User: The target is tRNA (cytidine(34)-2'-O)-methyltransferase from Devosia.

Target sequence: MRHYTRPFRGFLHELAGIWTQMAIDLVLYQPDIAQNTGTLLRFGACFGVAVHVIHPTGFPFSRASLRRAGLDYLDLVELFEHNSFAAFEEYRQQAGRRLVLGTTKAANGAYDFAYRGDDLIMVGRESAGVPDEVADRADARVRLPMRENLRSINVALAGALLIGEAKRQTDQFKDLK

Starting minibinder: MNKKKREKLIEIIIFLRFMIFILKQLKKKFKRHKISEKNQEKVIKKVFKLFKKQLKEMLEELE

This is the structural model for those sequences.
């Protein structure tokens, strides 16, 4: 196969782009704590998970400001920025991808939900989650199970746990060592 | 038919065989990763559009 594919370099490049967009992605809704966002960006780089950031953020966030802060892994993570939730929804409709929201208000358990290999997994703001109109746009909502009388977990840990289960169910750890 | 035209025809046949292989690999990926039927259809349409573009270019080189 390989020695007869050289004349098709442009075709192969475009095909590879189509191939890679069939994966679980993480979505950060208006993140407001820089440390958590940085943790999830590093997580994305390590696990080959594209990260979408929906603006506005509660802290200065741009590729330029992150590079000035010495975040060398930015070139290793596939990062998408959306100016608003409406812009993200326009992208999502064109991509035809399901939106799964992690929220403490969900009835469905995060480990009982059947993920698809092209799901977009969203976590909300650390301080306030997501607005009801955003939650209403999600195709599904899932909740991490916790012991009685505990309310929440760090959003970076929540995002990592949700992505971990989604990738496990869809066999997306195969391409990692 | 001359040697140049024959070589281009062979290249087209190899491309078609490669496309069949790619479609088989996509089917495996869809099942393995539980890709939604809606997204499977969109991916197949994009791949077919790309296939048609490449094949058109190769056929034009025969002339």

Model: All structures and binding effects here are computed predictions, not experimental findings.

User: Binder F18 rests against target F11 and L12, and binder Q54 against target F8 and F11. Tell me whether F18Y+Q54G affects binding.

Model: It seems to: predicted binding weakens, so the starting design remains the baseline. The mutant cannot be placed reliably, leaving its contacts unknown. A hydroxyl may suit this oily patch poorly, or glycine may destabilize the second helix.

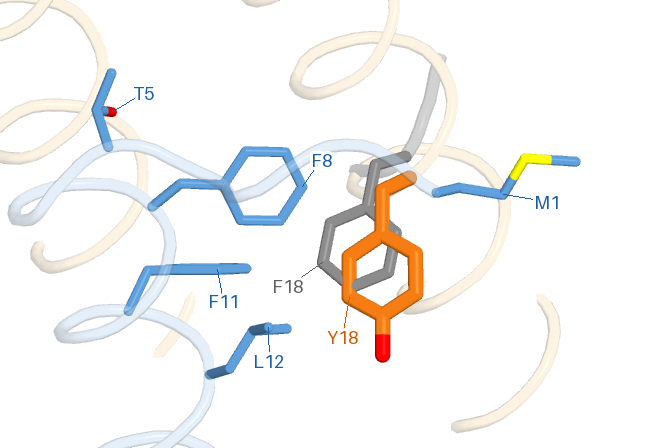
F18Y, with the old side chain gray, the new one orange, and target residues including F8, F11 and L12 blue. These views use one predicted model apiece and draw its polar contacts as dashes; only those that persist from model to model count as bonds in the text.

User: Binder R17 and I20, in the first helix, make no lasting target contact. Rate R17E+I20V: helps, hurts, or neutral?

Model: Neutral in the model, so the baseline stays. Neither new residue engages the target, which probably explains it.

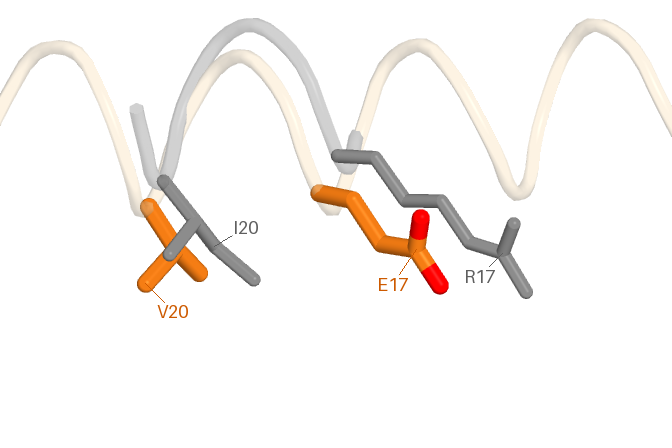
R17E+I20V, with no target residue near enough to draw.

User: Binder F15 touches target F8 and F11, while binder N39 hydrogen-bonds to target D118. Would F15H+N39R lose grip?

Model: No, its predicted grip stays about the same, and neither change is kept. Histidine retains only target F11. Arginine forms a salt bridge with target D118 and bonds to the A95 backbone, but approaches the target's positive R97. Gains and losses may cancel.

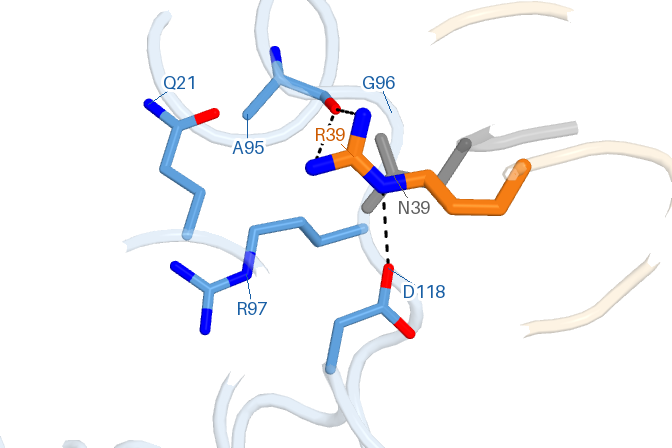
N39R with target A95, R97 and D118.

User: Binder I22 contacts target L15, and binder K42 contacts target A95 and the Q94 backbone. Is I22A+K42E tolerated without loss of affinity?

Model: Yes, with predicted affinity about unchanged, so the baseline holds. Alanine only grazes target L15 and W19, and glutamate has no stable partner, suggesting the old contacts are dispensable here.

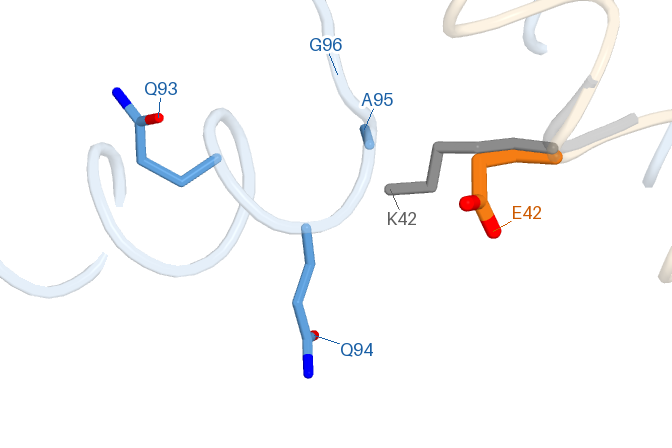
K42E with target Q94, A95 and G96.

User: Binder R32 forms a salt bridge with target D171, near the target's positive K174. Should I expect R32K to boost binding?

Model: No, expect no real difference, and it isn't kept. Lysine leaves K174 but preserves the charge and the bridge, which is probably enough.

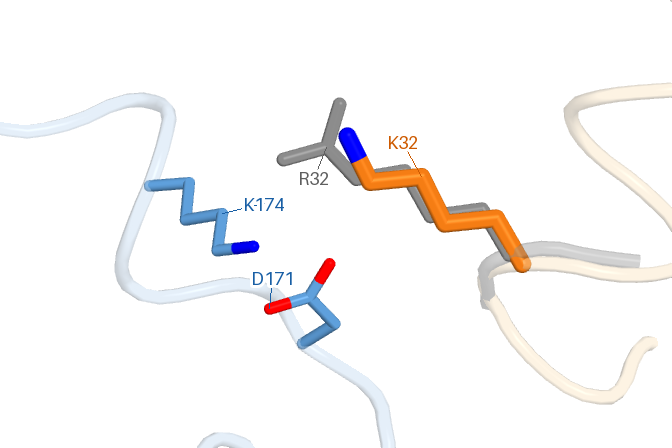
R32K with target D171 and K174.

User: Binder Q54 lies against target F8 and F11. Is binding gained or reduced with Q54Y?

Model: Gained, by prediction, and this becomes the baseline. Tyrosine covers target P7, G10, F11 and E14 and hydrogen-bonds to E14. Its ring likely suits the helix surface while its hydroxyl serves the polar edge. Binder E11 also gains hydrogen bonds to target T5.

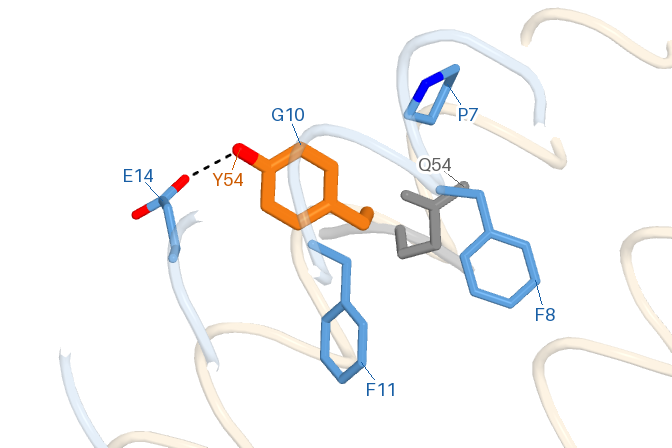
Q54Y with target P7, F8, G10, F11 and E14.

User: In the binder's loop, I35 nestles against target M22, G117 and D118. Tell me whether I35Y affects binding.

Model: It seems to: modelled binding weakens, so isoleucine stays. Tyrosine keeps those partners and bonds to the M22 backbone, but binder K34 loses its backbone bond to target G117. The larger ring may displace the loop.

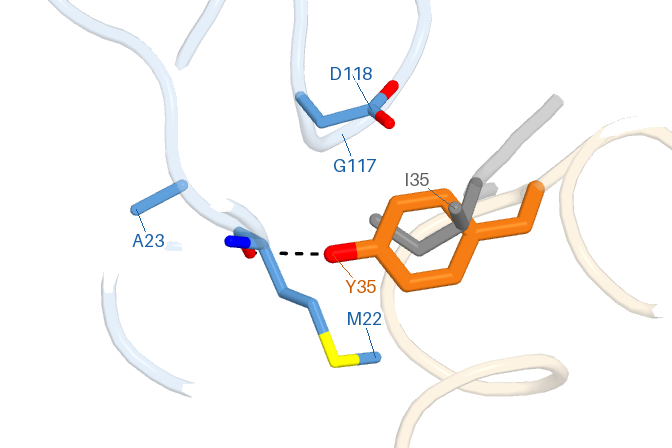
I35Y with target M22, G117 and D118.

User: Binder Q25 touches target W19. Binder H33 touches target Q172 and bonds to the G117 and T170 backbones. Does Q25A+H33G help, hurt, or neither?

Model: It helps in the prediction, and both changes join the baseline. Alanine still meets W19, while glycine keeps only the G117 bond. Alanine may stabilize the first helix, or glycine may ease the turn at its end, but their contributions can't be separated.

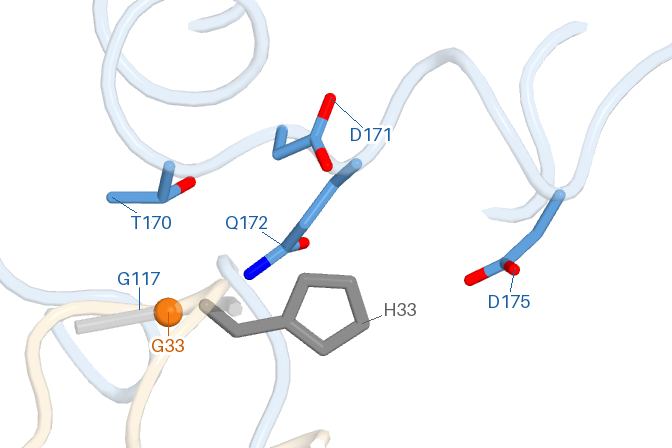
H33G with target G117, T170 and Q172.

User: Binder N39 now hydrogen-bonds to target D118 and the G96 backbone. Would N39R alone loosen the grip?

Model: No, the computed grip stays about level, and the baseline stands. Arginine makes a salt bridge with D118 and bonds to the target's A95 backbone, apparently an even trade.

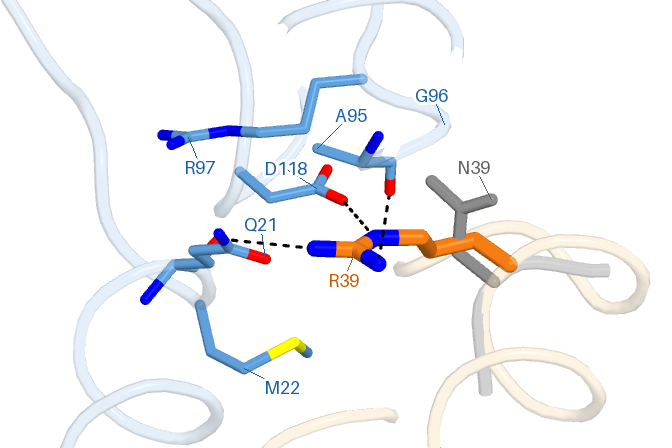
N39R with target A95, G96, R97 and D118.

User: Binder K42 now only brushes target G96. Is K42A tolerated without loss of affinity?

Model: No, predicted affinity falls, so lysine stays. Alanine skims target Q21, Q94 and A95, and binder N39 loses its bond to target G96. The cause is unclear, since a mutant with glutamate here is tolerated on the starting design.

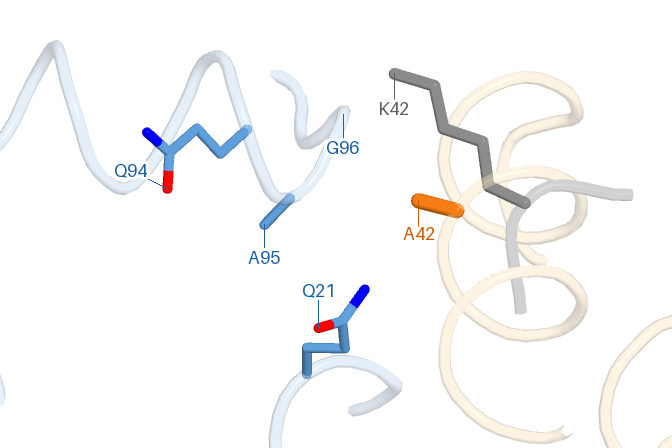
K42A with target Q21, Q94, A95 and G96.

User: Binder F15 and F18 both contact target F8 and F11, with F18 also reaching target L12 and L15. Should I expect a boost from F15A+F18L?

Model: No, expect a steep decline, so both rings stay. Alanine loses contact, leucine holds only target F8, and binder E11 lets go of target T5. The smaller side chains probably leave the hydrophobic patch underfilled.

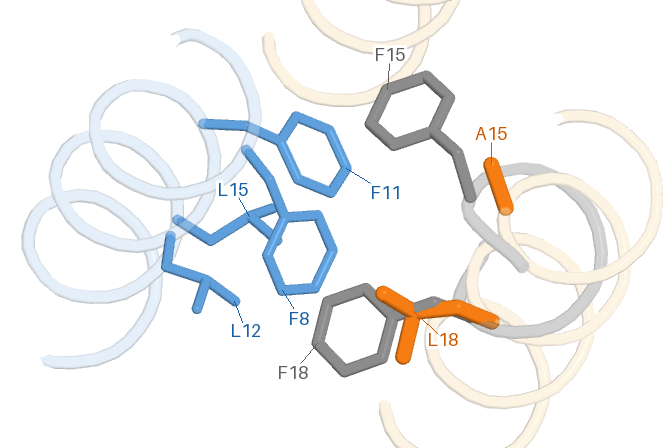
F15A+F18L with target F8, F11, L12 and L15.

User: Binder V43, in the second helix, touches target M22. Is binding gained or reduced with V43I?

Model: Neither, in the model, so valine remains. Isoleucine meets the same methionine, and its extra carbon seems to add little.

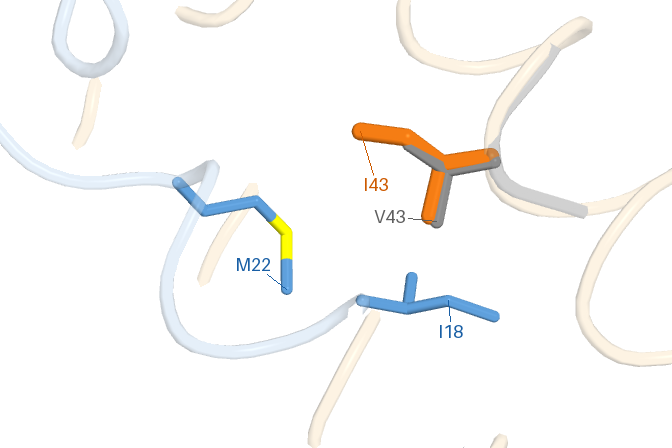
V43I with target I18 and M22.

User: Binder F18 spans target F8, F11, L12 and L15. Tell me whether F18I alone affects binding.

Model: It seems to: predicted binding weakens sharply, and the change is dropped. Isoleucine reaches only F8, and binder E11 again loses target T5. Hydrophobicity alone appears insufficient without the ring's reach and shape.

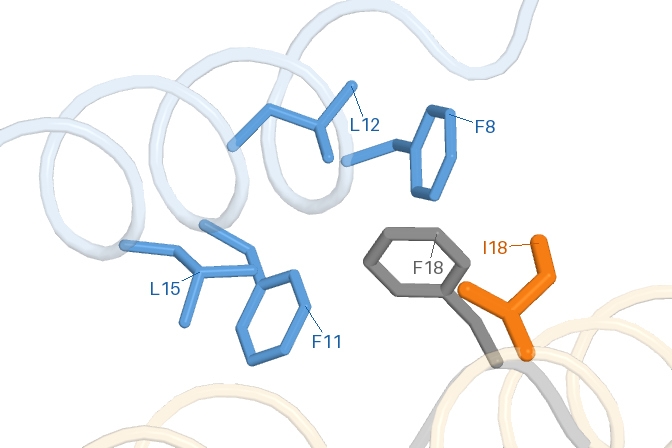
F18I with target F8, F11, L12 and L15.

User: Binder L26 contacts target W19 and M22, and binder F30 shares M22. How would you rate L26I+F30L?

Model: Neutral by prediction, leaving the baseline as it is. Both keep their partners, so this patch seems to accept different hydrophobic shapes.

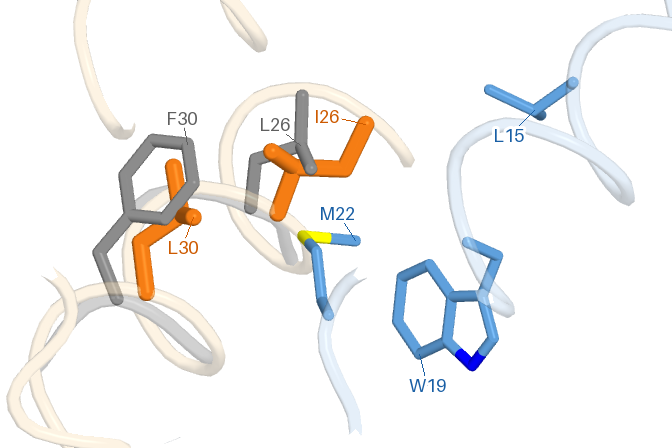
L26I+F30L with target L15, W19 and M22.

User: Binder F51 hardly reaches target F11, and binder E61 rests on target P7. Would F51L+E61D lose grip?

Model: Yes, its modelled grip loosens greatly, so neither is kept. Leucine still grazes F11, aspartate barely reaches P7, and binder E11 and I14 lose target F8. F51 might brace the binder's helices, though the shorter acid could also be responsible.

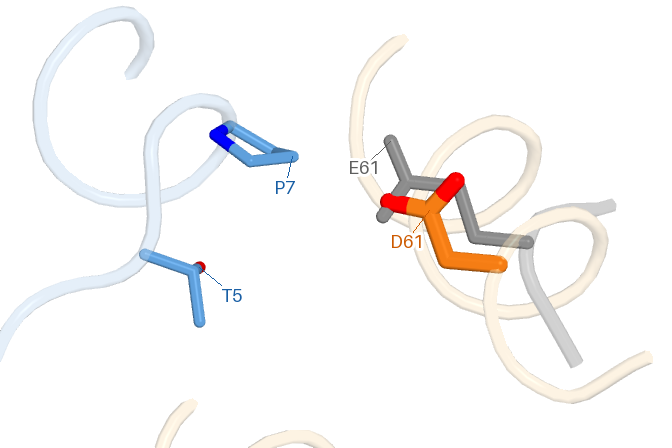
E61D with target T5 and P7.

User: Binder L26 sits on target W19 and M22, while binder K46 skims target I18 and Q21. Is L26M+K46A tolerated?

Model: No, affinity is predicted to drop, and the baseline holds. The new methionine keeps only W19, alanine settles against target I18, and binder R32 loses its salt bridge to target D171. Those losses may matter, but neither change can be singled out.

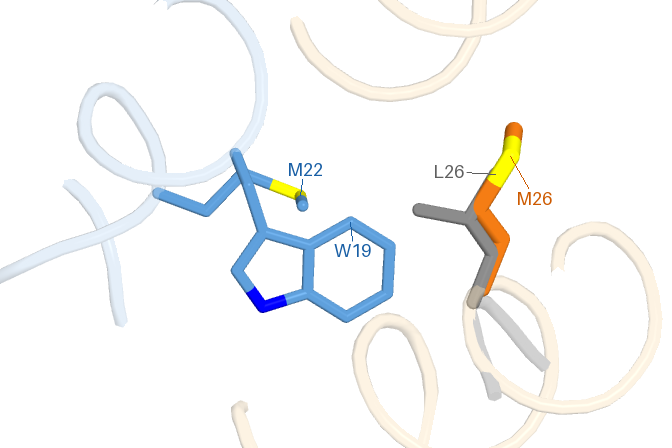
L26M with target W19 and M22.

User: Binder S36 touches target R116, and binder N39 bonds to target G96 and D118. Should I expect S36P+N39R to boost binding?

Model: Yes, a boost is predicted, and both enter the baseline. Proline keeps R116, arginine pairs with D118 and bonds to the target's A95 backbone, and binder K46 gains a bond to the target's Q94 backbone. Since N39R alone is neutral, proline seems to make the difference, perhaps by stiffening the loop, alone or in concert with arginine.

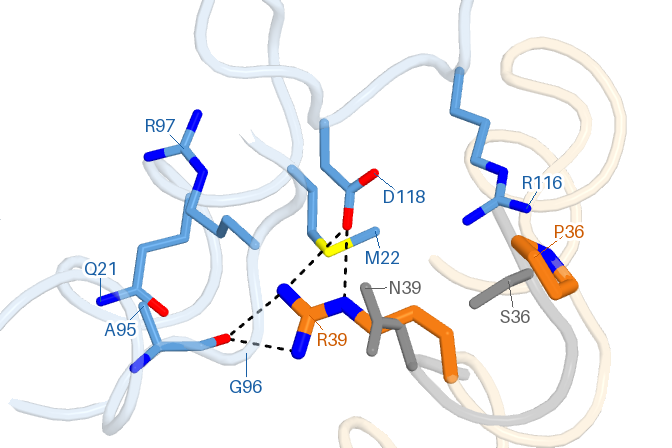
S36P+N39R with target A95, G96, R116 and D118.

User: Binder E11 contacts target Y4, T5 and F8, hydrogen-bonding to T5. Binder I35 contacts target M22, G117 and D118. Is binding gained or reduced with E11S+I35Y?

Model: Greatly reduced in the prediction, so the baseline stays. Serine only brushes T5 and F8, while tyrosine adds bonds to the M22 and G117 backbones. I35Y alone sets back an earlier baseline, and losing the T5 bonds probably adds to the cost.

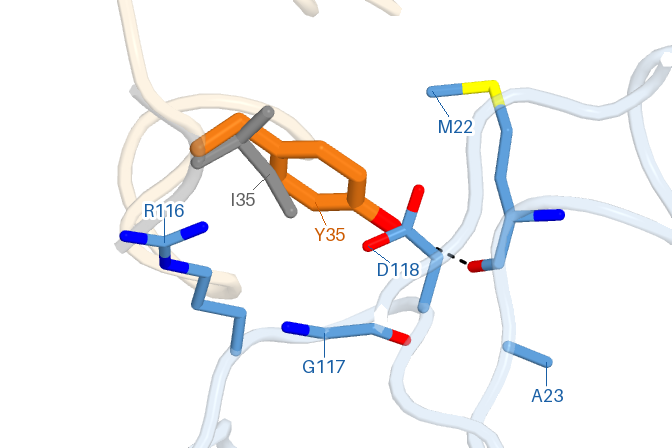
I35Y with target M22, R116, G117 and D118.

User: Binder I35 has those same partners, and binder F51 lightly touches target F11. Tell me whether I35Y+F51A affects binding.

Model: It seems to: computed binding weakens severely, and neither is kept. Tyrosine again bonds to both backbones, and alanine still grazes F11. The contacts don't explain so large a drop; lost packing within the binder may compound the tyrosine's cost.

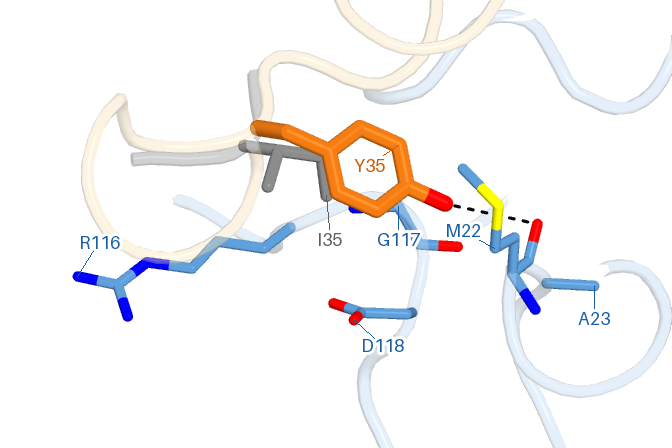
I35Y with target M22, A23, G117 and D118.

User: Which design comes out best, and what does this target want?

Model: Q25A+H33G+S36P+N39R+Q54Y is predicted to bind far better than the start, with a confidently modelled interface.

Final sequence: MNKKKREKLIEIIIFLRFMIFILKALKKKFKRGKIPEKRQEKVIKKVFKLFKKYLKEMLEELE

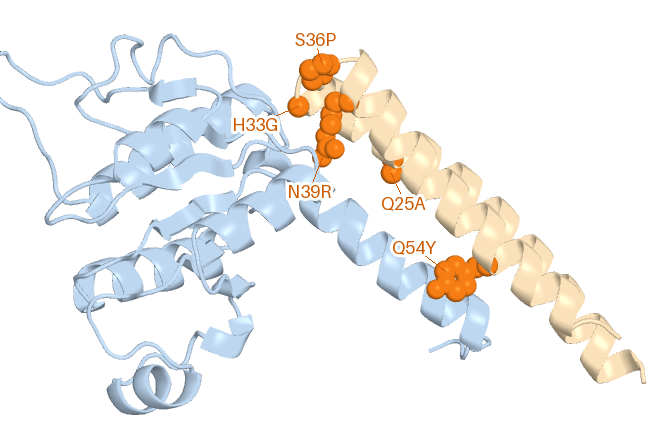
The final complex, with the target pale blue, the binder pale orange and the changed side chains as orange spheres.

The predictions favor aromatic rings against the target helix running from P7 to L15: phenylalanine at binder position 18, and tyrosine at 54, where it also bonds to target E14. Binder positions 26, 30 and 43 accept some hydrophobic variety around target W19 and M22. The preferred polar pairings are binder E11 with target T5, a positive residue at binder 32 with target D171, and asparagine or arginine at binder 39 with target D118.

In and around the binder's loop, the predictions favor I35, G33 together with A25, and P36 together with R39. They argue against isoleucine at 18, alanine at 42, and tyrosine at 35 despite its added hydrogen bonds. They also suggest keeping binder F51: it scarcely meets the target, yet both double mutants that shrink it fare far worse.